Interviewer: The target is an alpha-glucosidase C-terminal domain-containing protein from Jeotgalibaca porci: NVEKEIADGKIFPYYQKLIQLRKEMPLISDGSYKGILLDDKEVYAYVREKDGQRLLVLNHFYGTDYTLTLPEEYVDEAAEVVIGNYETACLQKEMTLRPYETVAFLLK

The starting binder is a nanobody: QVQLQESGGGLVQPGGSLRLSCAASGSISSLELMGWYRQPPGKQREWVATIAYPGKKFYADSVKGRFAISRDNAKNTVYLQMNDLKPEDTAVYYCNAEEDFGGSWGQGTQVTVSS

Modelled complex:
Amino acid sequence: NVEKEIADGKIFPYYQKLIQLRKEMPLISDGSYKGILLDDKEVYAYVREKDGQRLLVLNHFYGTDYTLTLPEEYVDEAAEVVIGNYETACLQKEMTLRPYETVAFLLK
Amino acid sequence: QVQLQESGGGLVQPGGSLRLSCAASGSISSLELMGWYRQPPGKQREWVATIAYPGKKFYADSVKGRFAISRDNAKNTVYLQMNDLKPEDTAVYYCNAEEDFGGSWGQGTQVTVSS
């Protein structure tokens, strides 16, 4: 919600969901950690991997739509959204992240 | 189980500088979003800056160009360099870290910019 661009309400409302996911998925708590999109100025992104499973997390820090190109190795239209602050999301090569969007995908 | 301790707050004149430190105990070497928030008198807590792996930095518009966040991984410490301070920067500043059991917050350090 653009009218609610106060910082504390836009980036962190999903901590409780992330805490629960860390408890339920060893991938989140025990998996390896690799930053991606390292040169991107608006998005913090990373991949966690354990036992052949991969979790891709994207965090958008700003209040306008932002379009990025995913590296081909992470494009996966069949990926399942595990958690996100918007109801729907799809992992595709040209992605538009909405204001303050945080989303995690389970790949393959 | 990360504990965070802020320091470096104080009273400063407009245009002055302060450097806040946030020391973390426990293991936070690899994961972490670490950041600073502030709560001005009578207002809600608001985001100031975040540093993320491998050193990416994000700032609220109100502080861009005046504040700089940095991290010393060997010391598990994050810093907020605050320059050109203004009365509206007066607030309790809180450090935050995201970890396995959710975010941790420090107790806060008071910054007062008096005209």

Where do they meet?

Designer: The site spans target strands bearing Tyr33 and Tyr44, loops bearing Leu38, Phe61 and Tyr62, and a helical region including Leu18 and Arg22. Numbering is sequential along each chain, not by an antibody scheme. Every structure, gain, loss and neutral result here is a computational estimate, not a measurement.

Interviewer: What does Lys56→His do in the binder's CDR2?

Designer: Predicted affinity falls. Lysine hydrogen-bonds to the backbone of target Leu37, Asp40 and Val43 and rests against Leu38. With histidine, the binder cannot be placed reliably, perhaps because the shorter ring cannot reproduce those bonds.

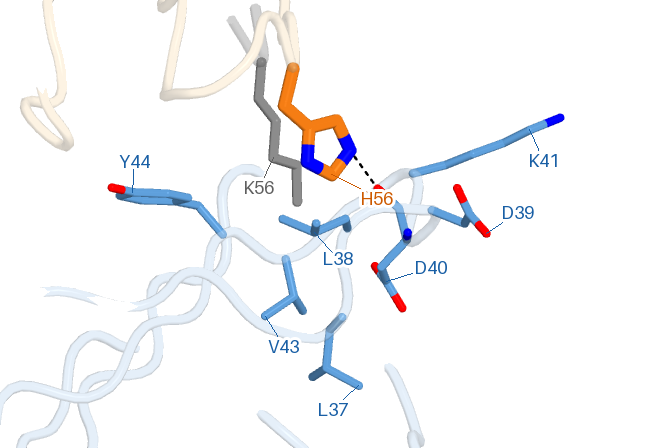
Lys56→His beside target Leu37, Leu38, Asp40 and Val43, with the old side chain gray, the new one orange and target residues blue. These views use one predicted model apiece and draw its polar contacts as dashes; the text goes by what most predictions agree on, which may be fewer bonds.

Interviewer: And Pro54→Asp, in the same loop?

Designer: It is expected to help, making this the best design so far. Proline only grazes target Leu38, whereas aspartate lies against Tyr44. Binder Glu32 also gains contact with target Tyr44, and binder Leu33 with target Phe61, though some other contacts go. Removing the rigid proline may let the loops settle better.

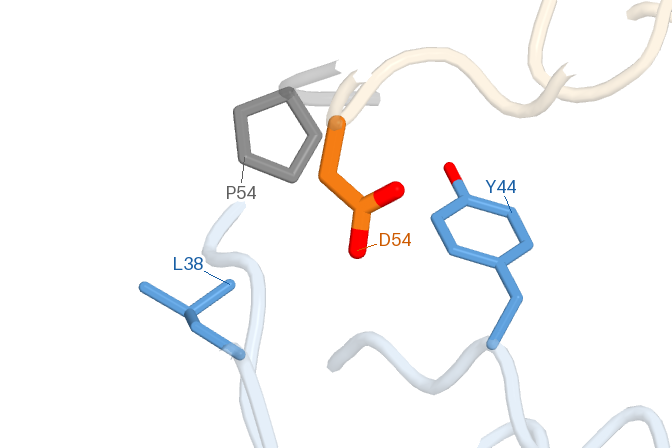
Pro54→Asp with target Leu38 and Tyr44.

Interviewer: Keeping Asp54, what about Ala52→Leu in CDR2?

Designer: The modelled interaction gets much weaker. Alanine sits against target Tyr44, and the leucine candidate has no dependable placement. The larger side chain probably lacks room, and Ala52 stays.

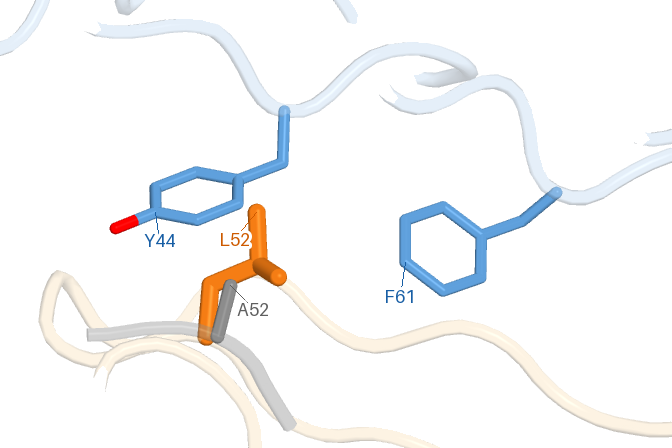
Ala52→Leu laid onto the earlier design's pose, with target Tyr44 and Phe61.

Interviewer: How does Thr50→Val fare, also in CDR2?

Designer: It is expected to hurt, so threonine stays. Both residues touch target Phe61, but the binder shifts, regaining some contacts while its Asp54 leaves target Tyr44. Valine has a methyl in place of threonine's hydroxyl, so that hydroxyl may help position the loop.

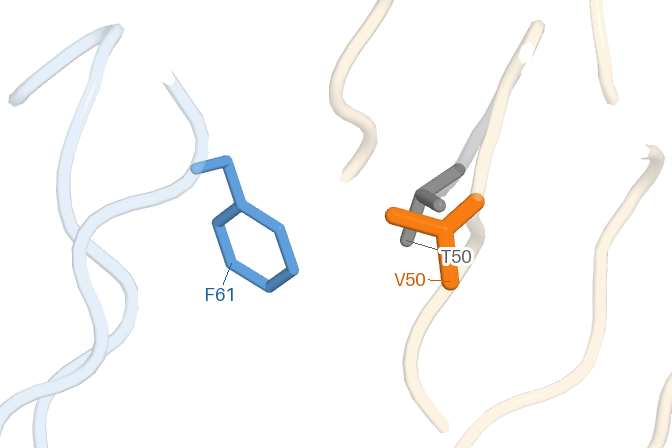
Thr50→Val beside target Phe61.

Interviewer: What happens with Gly102→Leu in CDR3?

Designer: Predicted affinity rises, and the substitution is kept. Glycine has no stable contact, while leucine reaches target Leu18, Ile19 and Arg22. Having a side chain to lay against this helix plausibly accounts for the gain.

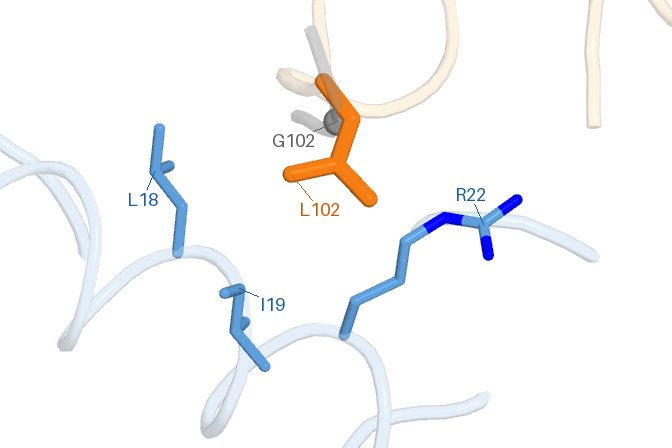
Gly102→Leu with target Leu18, Ile19 and Arg22.

Interviewer: And Tyr53→Trp + Tyr59→Thr in CDR2?

Designer: Together they weaken the modelled interaction, and neither is kept. Tyr53 rests on target Tyr33, whereas tryptophan merely brushes Tyr44. Position 59 retains its backbone hydrogen bond to target Tyr62, but binder Ser30 loses its bond to target Arg48. The two substitutions' effects cannot be separated.

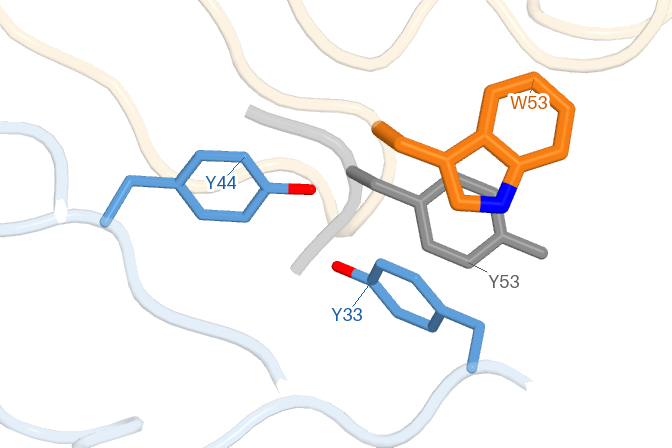
Tyr53→Trp with target Tyr33 and Tyr44.

Interviewer: What does Ala52→Thr do?

Designer: The modelled interaction gets stronger, giving a new best design so far. Threonine still touches target Tyr44, while binder Asp54 trades Tyr44 for contact and a hydrogen bond with target Tyr33. Framework Trp47 also reaches target Tyr62. Given the leucine result, position 52 seems to accept only a little extra bulk.

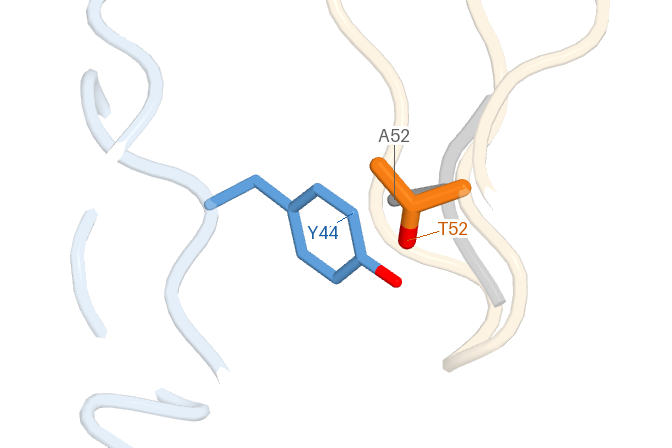
Ala52→Thr beside target Tyr44.

Interviewer: What about Tyr53→Trp + Leu102→His?

Designer: Predicted affinity falls sharply, and both are dropped. Tryptophan keeps contact with target Tyr33 this time. Leucine lies against target Tyr15, Leu18, Ile19 and Arg22, but histidine only skims that patch, and binder Asp100 loses its packing against Arg22. Looser helix contact may contribute, though neither substitution is isolated.

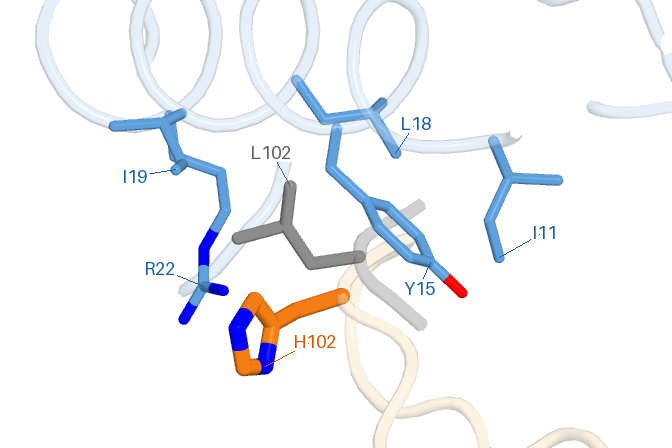
Leu102→His with target Tyr15, Leu18, Ile19 and Arg22.

Interviewer: And Glu32→Met + Asp54→Tyr, across CDR1 and CDR2?

Designer: That pair is expected to hurt badly. Glu32 touches target Tyr44 and Tyr46 and forms a salt bridge with Arg48, whereas the uncharged methionine finds no lasting partner. Tyr54 still touches target Tyr33 but lacks aspartate's hydrogen bond and Leu38 contact, and the binder shifts. Either polar loss could matter, and both acidic residues stay.

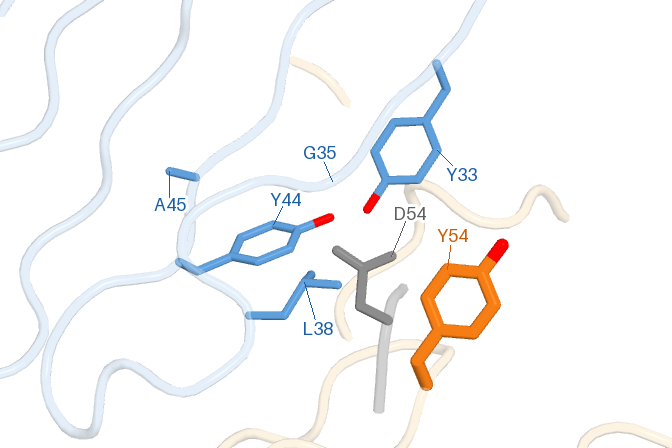
Asp54→Tyr with target Tyr33, Leu38 and Tyr44.

Interviewer: How does Glu99→Ile fare in CDR3?

Designer: Predicted affinity falls, so glutamate stays. It only grazes target Arg22, and isoleucine makes no consistent contact, so direct contacts explain little. Losing a negative charge near arginine may matter, as may the lost hydrogen bond between binder Ser30 and target Arg48.

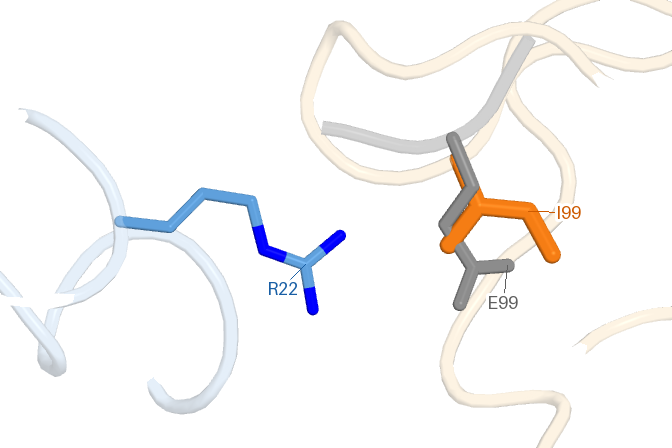
Glu99→Ile near target Arg22.

Interviewer: What about Phe58→Trp in CDR2?

Designer: The modelled interaction gets far weaker. Phenylalanine nestles among target Glu42, Tyr44, Phe61 and Tyr62, while tryptophan leaves the binder's placement uncertain. The double ring is probably too large for that space, and Phe58 remains.

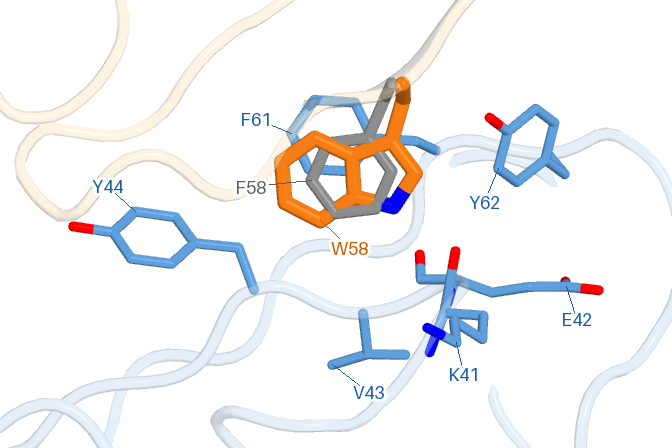
Phe58→Trp laid onto the earlier design's pose, with target Glu42, Tyr44, Phe61 and Tyr62.

Interviewer: And Phe101→Thr in CDR3?

Designer: Predicted affinity falls steeply. Phenylalanine occupies a hydrophobic patch formed by target Leu18, Ile28, Leu55, Val57, Ile83 and Ala104. Threonine instead meets target Ile11 and Tyr15 as the binder moves. It seems too small and polar to replace the ring.

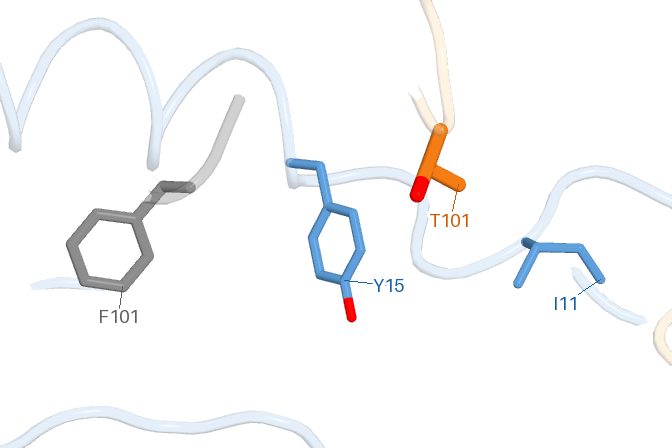
Phe101→Thr with target Ile11 and Tyr15, the old binder laid onto the new pose.

Interviewer: What does Gly103→Ala do, further along CDR3?

Designer: Predicted affinity is about unchanged, and glycine stays. It just brushes target Tyr15, and alanine has no persistent contact, so little seems to be at stake.

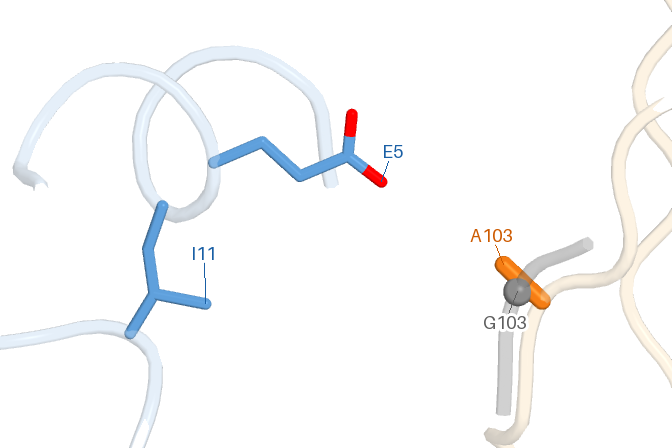
Gly103→Ala with target Glu5 and Ile11.

Interviewer: And Lys56→Val?

Designer: It is expected to hurt greatly, with no trustworthy placement of the binder. Valine's side chain cannot donate lysine's hydrogen bonds to the target backbone. Together with the histidine result, this suggests a need for both lysine's reach and its charged tip.

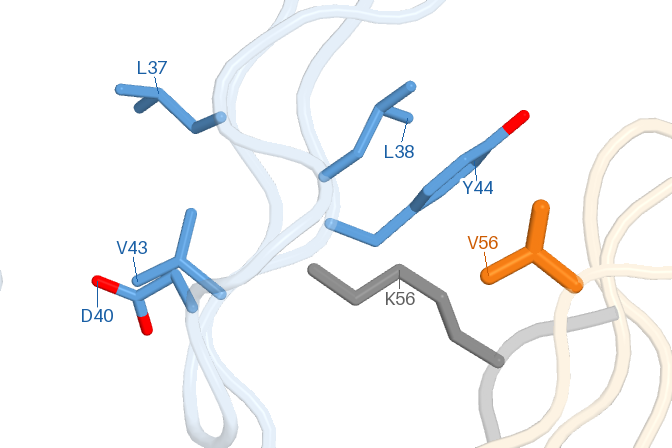
Lys56→Val with target Leu37, Leu38, Asp40 and Val43.

Interviewer: How about Leu102→Asn?

Designer: The modelled interaction holds about level, so leucine stays. Asparagine keeps contact with target Arg22 but gives up Tyr15, Leu18 and Ile19. Leucine's advantage over glycine may therefore owe more to touching Arg22, or to restraining the loop, than to hydrophobic coverage.

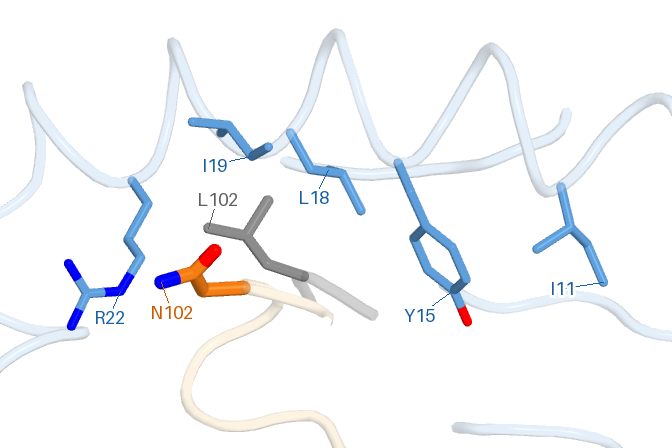
Leu102→Asn with target Tyr15, Leu18, Ile19 and Arg22.

Interviewer: What happens with Phe101→Lys?

Designer: Predicted affinity falls a long way, and phenylalanine stays. Lysine holds none of the ring's contacts. The binder shifts, and its Glu32 and Glu98 replace Asp100 as salt-bridge partners of target Arg22. A charged side chain is presumably costly to bury in that hydrophobic patch.

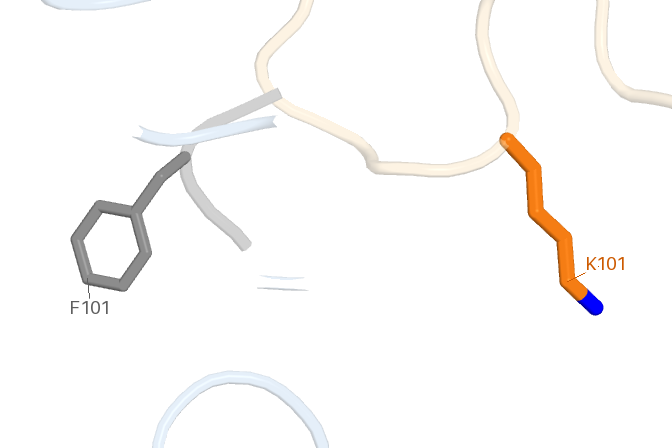
Phe101→Lys, the old binder laid onto the new pose, with no target residue near enough to draw.

Interviewer: And Leu33→Met + Asp100→Gly, in CDR1 and CDR3?

Designer: The modelled interaction gets stronger, and both are kept. Methionine retains leucine's contacts with target Tyr44 and Phe61 and adds Asn59. Glycine gives up aspartate's salt bridges to target Arg22 and Arg48 and its packing against Arg22, Ile28 and Ser29. Instead, the backbones of binder Gly100 and Glu99 hydrogen-bond to Arg22, and that of binder Glu32 to target Tyr44. Glycine's flexibility may permit a closer fit, but neither substitution can take the credit alone.

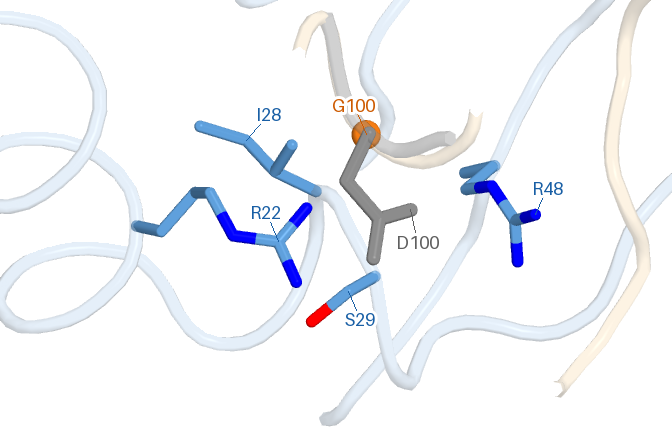
Asp100→Gly with target Arg22, Ile28, Ser29 and Arg48.

Interviewer: Which design comes out best overall?

Designer: The one carrying Leu33→Met + Ala52→Thr + Pro54→Asp + Asp100→Gly + Gly102→Leu. Its interface is confidently modelled, and its predicted affinity is far above the starting design's: QVQLQESGGGLVQPGGSLRLSCAASGSISSLEMMGWYRQPPGKQREWVATITYDGKKFYADSVKGRFAISRDNAKNTVYLQMNDLKPEDTAVYYCNAEEGFLGSWGQGTQVTVSS

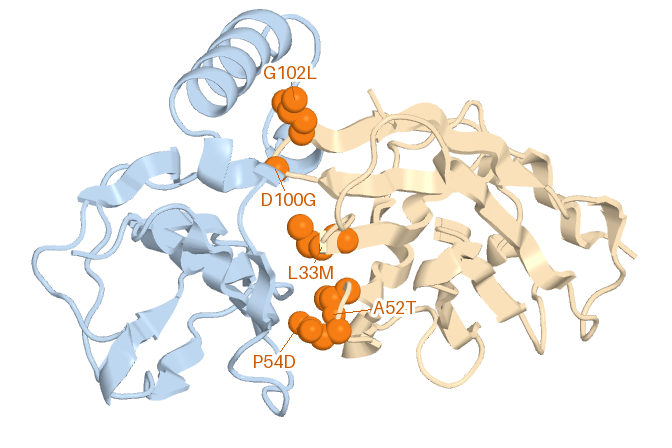
The final complex, target pale blue and binder pale orange, with side chains that differ from the start as orange spheres.

Interviewer: So what does this target want from a binder?

Designer: The predictions favor three binder anchors: Lys56 bonding to the target backbone, Phe58 among the target's aromatic rings, and Phe101 in the hydrophobic patch. Around them, they favor small, hydroxyl-bearing threonines at 50 and 52, aspartate at 54, and a side chain at 102 that reaches target Arg22, whether leucine or asparagine. Acidic Glu32, aromatic Tyr53 and flexible Met33 with Gly100 are also favored, though only on evidence from paired substitutions. The predictions argue against shortening Lys56, putting leucine-sized bulk at 52, enlarging Phe58, swapping Glu99 for a hydrophobic residue such as isoleucine, or placing a small polar or charged side chain at 101.